# Side-chain recognition between a minibinder and a PTS sugar transporter IIA subunit

The target is the PTS sugar transporter subunit IIA from Gammaproteobacteria: MIAFEDIFNKERIACINRVSSKKRALEELSKLFTRGDSALAEHEVFNSFCDRERLGGTGLGHGVAIPHGRLPGLEGASCALIKLNEGVDYDVADNQPVDLICGLVVPEQYTDEHLVILSALAEMFSDTSMCARLRAARSSQKIHDLLVTWRPEDRRAAM

The starting binder has 64 residues: MKEFDEKKLKKKLDKKNKKKLKKIKKIVKGKDLFHKILFNIMMIDLAQISFPNIKIPLEYFEKN

A model of the two together, with the target as the first chain:
């Protein structure tokens, strides 16, 4: 089981009022990965997200997207999160605007290890109570606290 | 209108990645739209890793 405290850095969590487009959302998300003691360049992260997105969108539905990419030189997986007060059109199959955007970058040598991480993230975002708490949070610190304390046994399906 | 053809993509992956495909099926067990989308995302990830030089038509990915 993946420990979210190991992949989520508070410096890479942002509350933003709105973004004008999916592309802008991916740009803002890529900037987050340059925060902290990071060797990643924004353009490398952005290009990786776009390369993956071009093969098929990474919107999951219910206002959630998980853009992701593989990058050289990483020691482990890392996440960033944007919460938007106003959702952005992300061309998701359920036509719901996206307001929770969780980026995932993984080492280039990963082949299927990221699938376990992606599944764990998707499981958390399938928890409607957790998504409601994330959407109600008003600071990156509160969002980080919610992320690192969430457990699968806390999952609630109620809307 | 025309759904992603899971059977055709599965055949292309079987030469190298039958074990990985079984792994995705064990990971994604829900049948609702959310989990079907997750399955497709993971299938695309597997295809990108397994066949980096194969050009998959963009219409298979719902985004052009």
């Amino acid at each position: 089981m993946i420990a979210f405290e190991d992949i989520f850095n508070k410096e890479r969590i942002a509350c933003i009022n709105r973004v004008s487009s999916k592309k802008r959302a991916l740009e803002e998300l890529s900037k987050l990965f340059t925060r902290g003691d990071s060797a990643l360049a924004e353009h490398e992260v952005f290009n990786s997200f776009c390369d993956r997105e071009r093969l098929g969108g990474t919107g999951l539905g219910h206002g959630v997207a998980i853009p992701h990419g593989r990058l050289p030189g990483l020691e482990g997986a890392s996440c960033a999160l944007i919460k938007l007060n106003e959702g952005v059109d992300y061309d998701v199959a359920d036509n719901q605007p996206v307001d929770l955007i969780c980026g995932l970058v993984v080492p280039e040598q990963y082949t299927d290890e990221h699938l376990v991480i992606l599944s764990a993230l998707a499981e958390m975002f399938s928890d409607t109570s957790m998504c409601a708490r994330l959407r109600a949070a008003r600071s990156s610190q509160k969002i980080h606290d919610l992320l690192v304390t969430w457990r699968p046994e806390d999952r609630r399906a109620a809307m | 209108m025309k759904e992603f053809d899971e059977k055709k993509l599965k055949k292309k992956l079987d030469k190298k990645n039958k074990k990985k495909l079984k792994k995705i099926k064990k990971i994604v067990k829900g049948k609702d739209l959310f989990h079907k989308i997750l399955f497709n995302i993971m299938m695309i990830d597997l295809a990108q890793i397994s066949f980096p030089n194969i050009k998959i038509p963009l219409e298979y990915f719902e985004k052009n």

Every structure and outcome described here is computed, and none comes from a binding experiment.

## The site

The binder's third helix lies across a mixed surface. Binder F34, I37, L38 and I41 gather around target L60, while binder M42 meets the target helix bearing L115, L118 and S119. Beside this largely nonpolar patch, target R52, H68 and H114 form a polar cluster around binder D45.

Each design is compared with the parent sequence, the best one up to that point. Mutations always refer to the binder.

## I54M, I56V and K63R

In the fourth helix, I54 and I56 make no lasting contact, and K63 only grazes target K22. The mutations are predicted to be harmless, and the parent sequence stays. None of the new side chains engages the target, which probably explains the indifference.

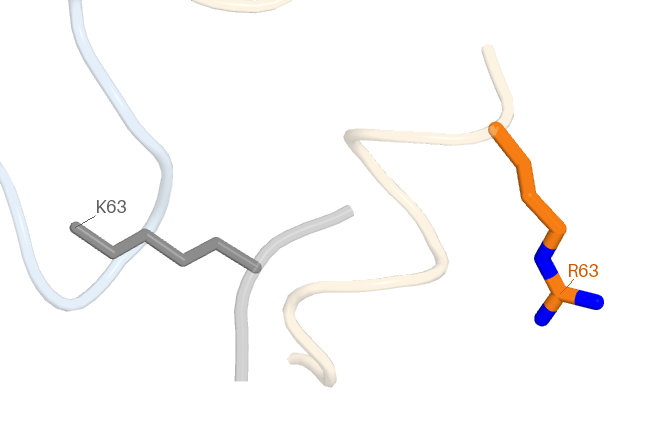
K63R, with the old binder laid onto the new pose, shows the old side chain in gray and the new in orange; target residues, blue in close-ups, are too distant to appear. Dashes in these pictures mark polar contacts in a single prediction; the text counts only contacts that most of the models share.

## I37N, Q48E and K63R

I37 rests on target L60, Q48 rests on L55, and K63 brushes K22. The predicted effect is neutral, so nothing is kept. N37 and E48 preserve the packing, N37 adds a hydrogen bond to the target L60 backbone, and binder F34 reaches target F125. R63 stays free. Position 37 apparently tolerates a polar amide.

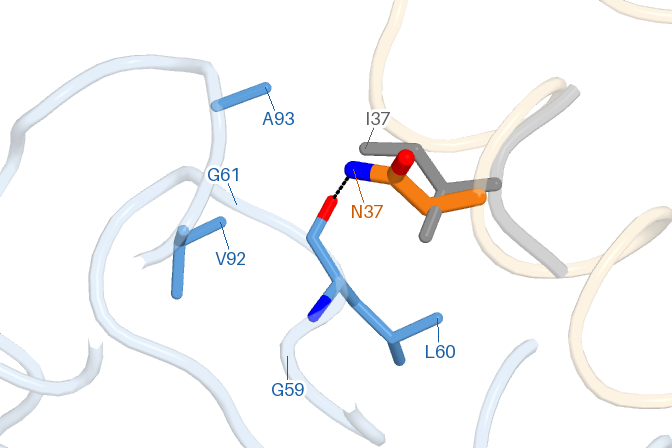
I37N is shown with target G59, L60, G61, V92 and A93.

## I37L, L38V and I41Y

All three original residues touch target L60. L38 also meets A122, while I41 contacts T58 and hydrogen-bonds through its backbone to R52. The result is a predicted loss, and the design is dropped. No reliable pose emerges. Tyrosine may be too bulky at 41, but its effect cannot be separated from the others.

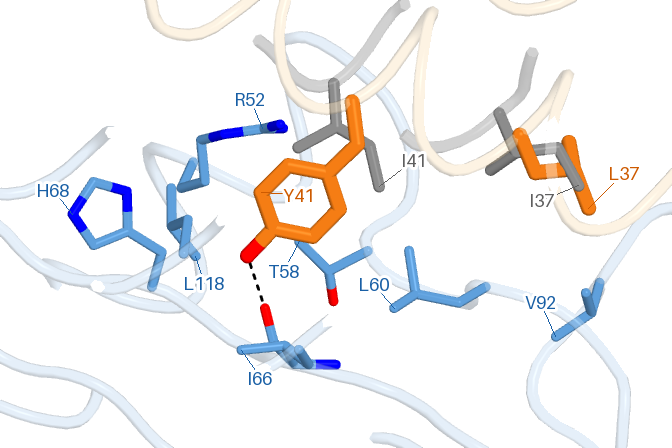
I41Y and I37L appear among target R52, T58, L60, I66 and H68.

## I37M, M42L and F61L

I37 lies against target L60, M42 against L115, L118 and S119, and F61 against L55 and G56. Replacing them is predicted to be harmless, leaving the parent sequence in place. M37 keeps its partner, L42 retains only L118, and L61 disengages, while binder F34 gains target F125. The lost packing seems dispensable or compensated.

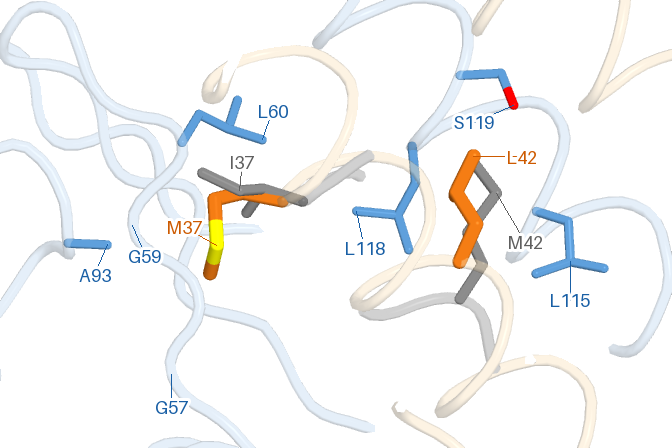
M42L and I37M are shown with target L60, A93, L115, L118 and S119.

## H35Q, M42L and P57A

H35 and P57 have no stable target partners, whereas M42 spans target L115, L118 and S119. This combination brings a large predicted gain and becomes the parent sequence.

Q35 and A57 remain off the target, and L42 touches only L118. Binder I54 takes over from Q48 in touching target L55. These contacts do not explain the gain. Since M42L also occurs in a neutral design, an effect of the other mutations on the binder's own shape is plausible, for instance through removing a constraining proline from a helix.

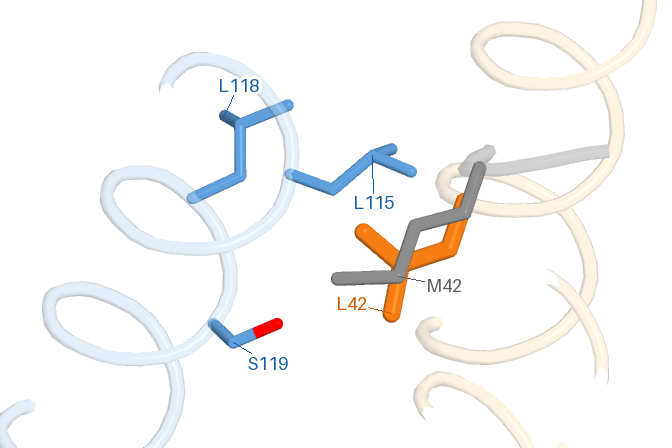
M42L faces target L115, L118 and S119.

## K20D and D45A

K20 forms a salt bridge with target D112 and touches T111 and L115. D45 pairs with target R52, hydrogen-bonds to H68 and contacts H114. The mutations are predicted to be very harmful and are discarded.

D20 places a negative charge beside target D112, and A45 merely brushes L118, although binder L46 gains target L115. Both charge repulsion and the loss of bonds to the polar cluster are likely costs.

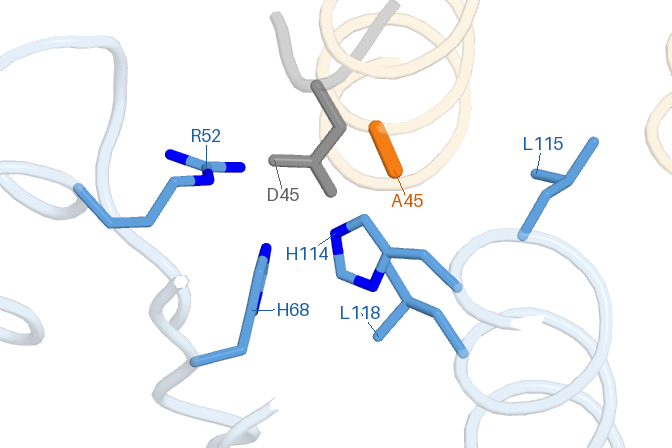
D45A is shown with target R52, H68, H114, L115 and L118.

## K20L, I37Q, D45K and I54W

K20 and D45 hold their salt bridges to target D112 and R52, I37 touches L60 and A93, and I54 touches L55. A predicted loss follows, and the parent sequence stands.

L20 and W54 provide packing, and Q37 hydrogen-bonds to the backbone of target G57 and G59. Both salt bridges disappear, however, as does the bond from binder I41 to target R52. K45 sits near target R70, suggesting that a cation is poorly suited to this arginine-lined region.

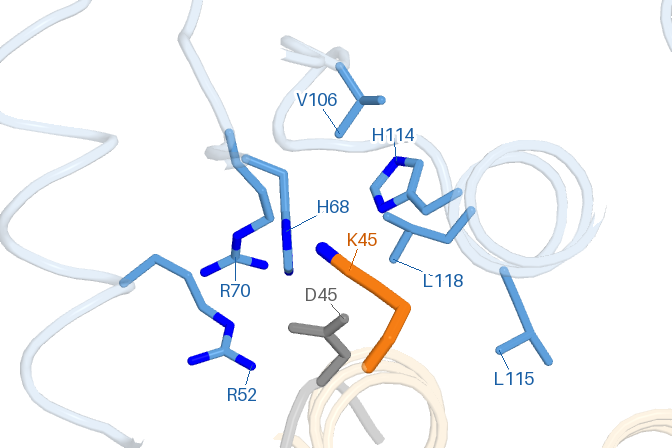
D45K appears among target R52, H68, R70, H114 and L115.

## I37E, I41L, L42Y and L46Y

Along the third helix, I37 meets target L60 and A93, I41 meets R52, T58 and L60, L42 meets L118, and L46 skims L115. The predicted loss is large, and none of the mutations is retained. The binder cannot be placed with confidence. Crowding by the tyrosines or a charge beside target L60 could be responsible.

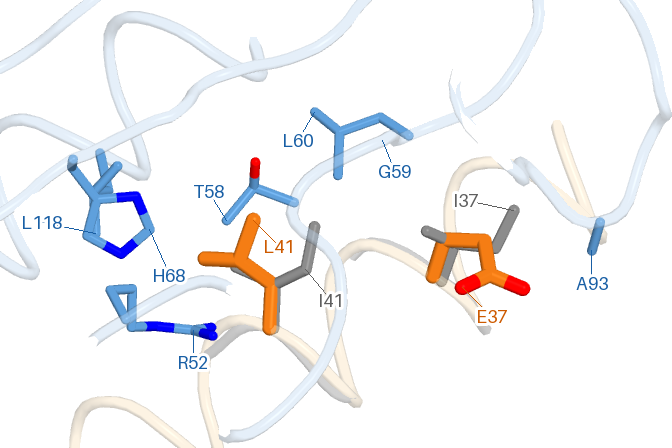
I41L and I37E are shown with target R52, T58, L60 and A93.

## L38F and I56V

L38 sits against target L60 and A122, while I56 has no regular partner. The prediction is essentially unchanged, as is the parent sequence. F38 extends its reach to target L118 and S119, and binder K2 and Q48 pick up target L55. Broader contact evidently does not guarantee a gain.

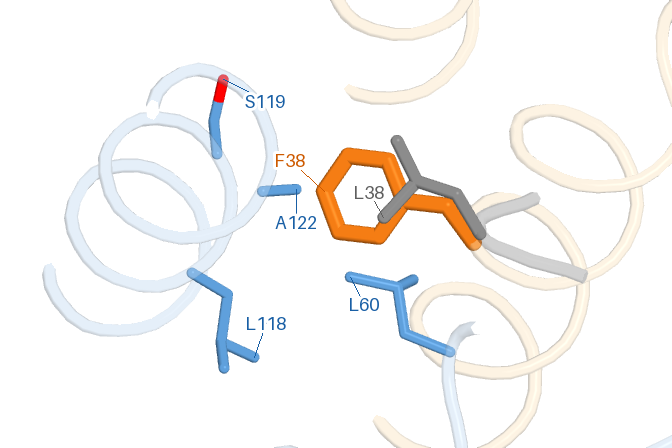
L38F lies beside target L60, L118, S119 and A122.

## K23E and L42R

K23 makes glancing contact with target D112, and L42 leans on L118. This pair is predicted to be strongly harmful and is set aside. There is no dependable pose to inspect, but arginine would bring a charge to a leucine-rich surface, and glutamate might repel target D112.

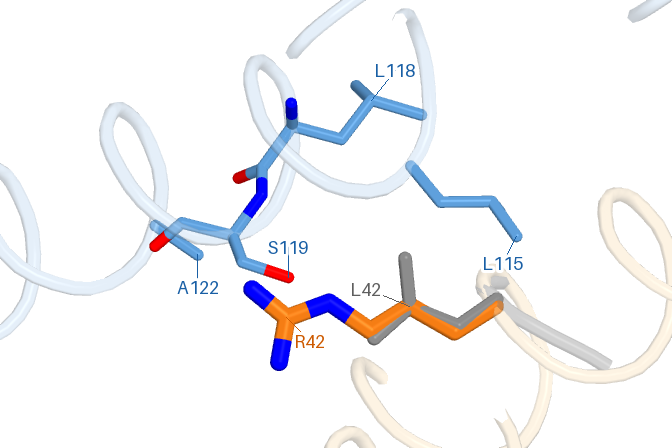
L42R is shown with target L115, L118, S119 and A122.

## L38F and K63R

L38 contacts target L60 and A122, and K63 is unengaged. Together the mutations give a large predicted gain, and both are carried forward.

F38 spreads across target L60, I66, L118, S119 and A122, while R63 forms a salt bridge with E123. Binder K2 gains a hydrogen bond to the target R54 backbone and contact with L55 and G56. Binder K20 gives up its salt bridge and its contact with target L115, and binder I27 leaves target S119.

Each mutation has appeared in a neutral design, so the benefit seems to depend on context. The ring may fill the nonpolar patch while the arginine secures the fourth helix nearby.

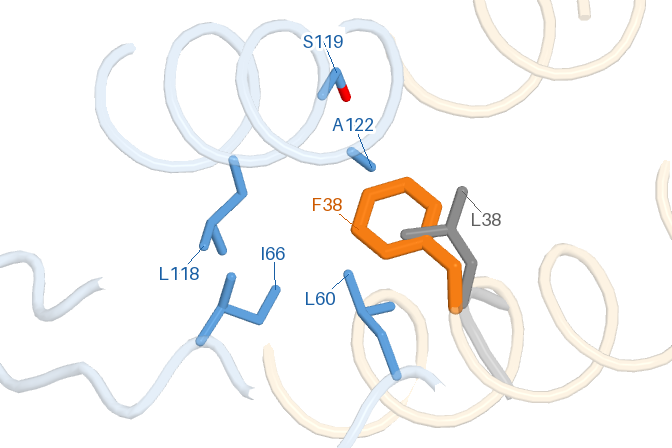
L38F appears among target L60, I66, L118, S119 and A122.

## L21F, I49L, N53E and I54M

L21 and I54 now lack steady partners. In the loop, I49 touches target T111, H114 and L115, and N53 hydrogen-bonds to D112. The set is predicted to be helpful and enters the parent sequence.

L49 keeps only target T111, E53 hardly reaches D112, and F21 and M54 stay off the interface. Binder I41 gains target I66. The mostly thinner contacts offer no clear explanation.

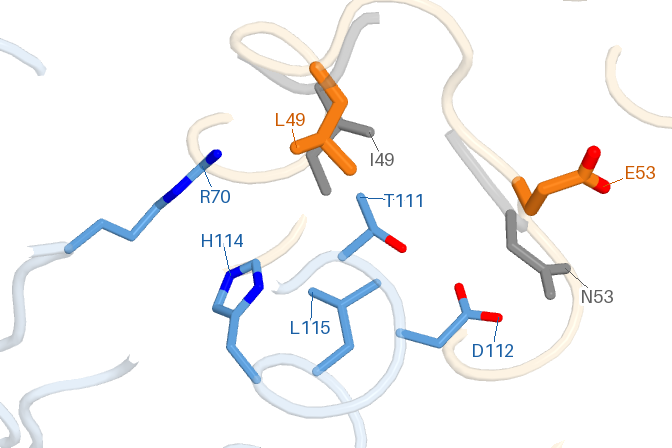
I49L and N53E are shown with target R70, T111, D112, H114 and L115.

## I41Y and Y60V

I41 nestles against target T58, L60 and I66, with its backbone bonded to R52. Binder Y60 covers target S119, A122 and E123. The design suffers a large predicted loss and is not kept. Its pose is uncertain. Both designs containing I41Y lose ground, consistent with limited room there, though removing the Y60 ring may also matter.

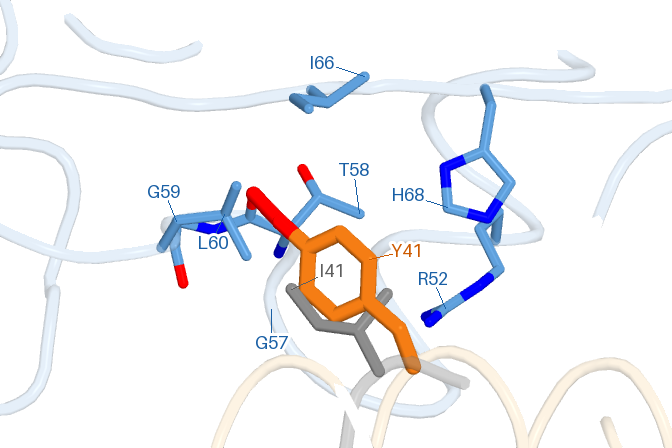
I41Y appears among target R52, T58, L60, I66 and H68.

## D45N and I56P

D45 engages target R52, H68 and H114, and I56 now rests on D112, L115 and V116. These mutations are predicted to be harmless, without displacing the parent sequence.

N45 hydrogen-bonds to target R52, H68 and H114, while P56 retains V116. Binder L42 and E53 gain target L115 and D112, respectively, and binder I41 loses target I66. A neutral amide of aspartate's size can apparently stand in for the salt bridge.

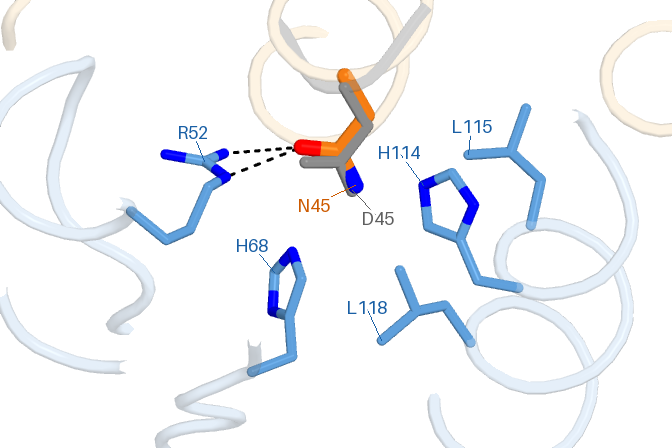
D45N is shown with target R52, H68, H114, L115 and L118.

## F38Y, I44Y, D45Q and I56E

F38 occupies the nonpolar patch, I44 touches target R52 and L55, D45 holds the polar cluster, and I56 meets target D112, L115 and V116. The predicted effect is very harmful, and the parent sequence is retained. Without a trustworthy pose, the causes remain conjectural: a buried hydroxyl at 38, excess bulk at 44, excess length at 45, or an acid near target D112.

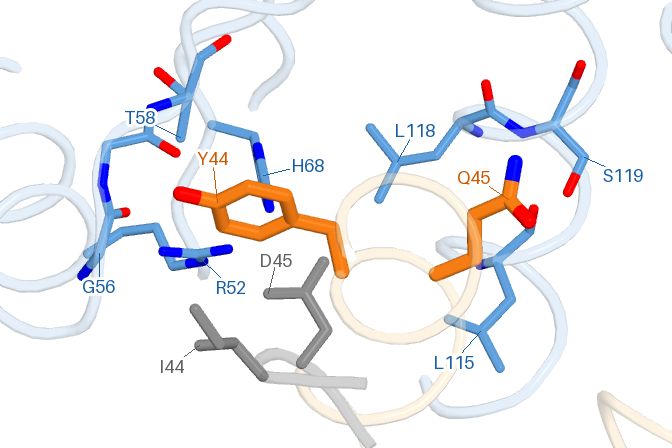
D45Q and I44Y, laid onto the earlier design's pose, appear with target R52, G56, T58, H68 and L115.

## F21L, L49E and R63K

F21 has no persistent contact, L49 touches target T111, and R63 pairs with E123. A large predicted loss rules this design out.

E49 gains a salt bridge to target R70, as does binder K23 to target D112. However, K63 does not hold target E123, and binder M1 and K2 lose contacts. The new ion pairs seem unable to make up for these losses, although no single mutation can be blamed.

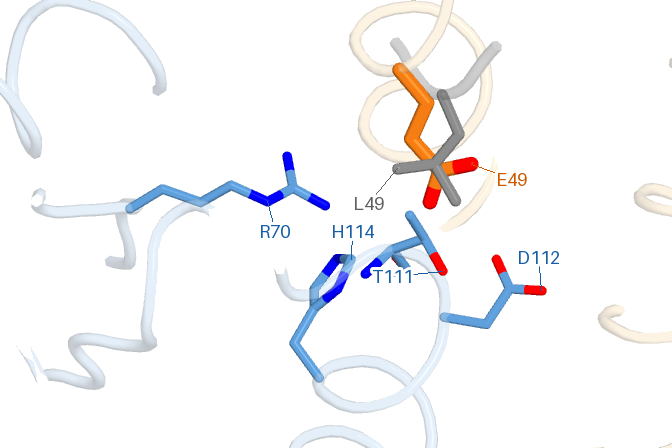
L49E is shown with target R70, T111, D112 and H114.

## The resulting binder

The best design overall carries L21F, H35Q, L38F, M42L, I49L, N53E, I54M, P57A and K63R. It represents a large predicted gain over the start, with a confidently modelled interface.

Its sequence is: MKEFDEKKLKKKLDKKNKKKFKKIKKIVKGKDLFQKIFFNILMIDLAQLSFPEMKIALEYFERN

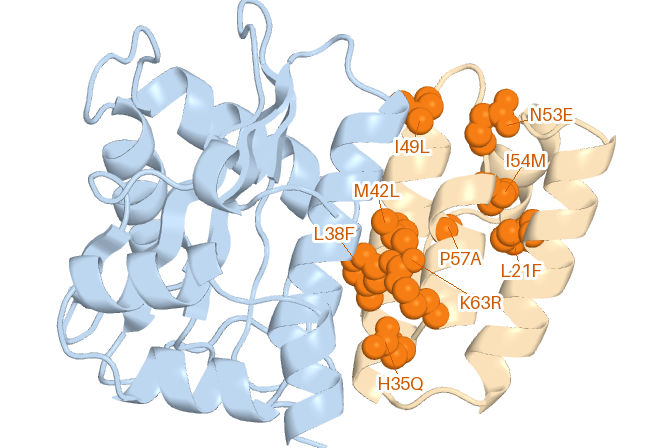
The final complex shows the target in pale blue and the binder in pale orange, with side chains that differ from the start as orange spheres.

## What this target wants from a binder

The predictions favor a nonpolar helical face around target L60, built from binder F34, I37, F38 and I41. Position 37 is permissive, accepting methionine or asparagine. Position 41 fares best as isoleucine, and 42 accepts leucine or methionine. At 45, a short hydrogen-bonding side chain, aspartate or asparagine, suits target R52, H68 and H114.

On the flank, binder I56 and Y60 cover the target helix running from D112 to E123. Arginine at 63 pairs with target E123 and is favored in combination with phenylalanine at 38.

The predictions disfavor designs with tyrosine at 41, arginine or tyrosine at 42, or alanine, lysine or glutamine at 45. Each was tried alongside other mutations, so these are cautions drawn from combinations. An added contact or salt bridge is worth judging by what happens to the rest of the predicted interface.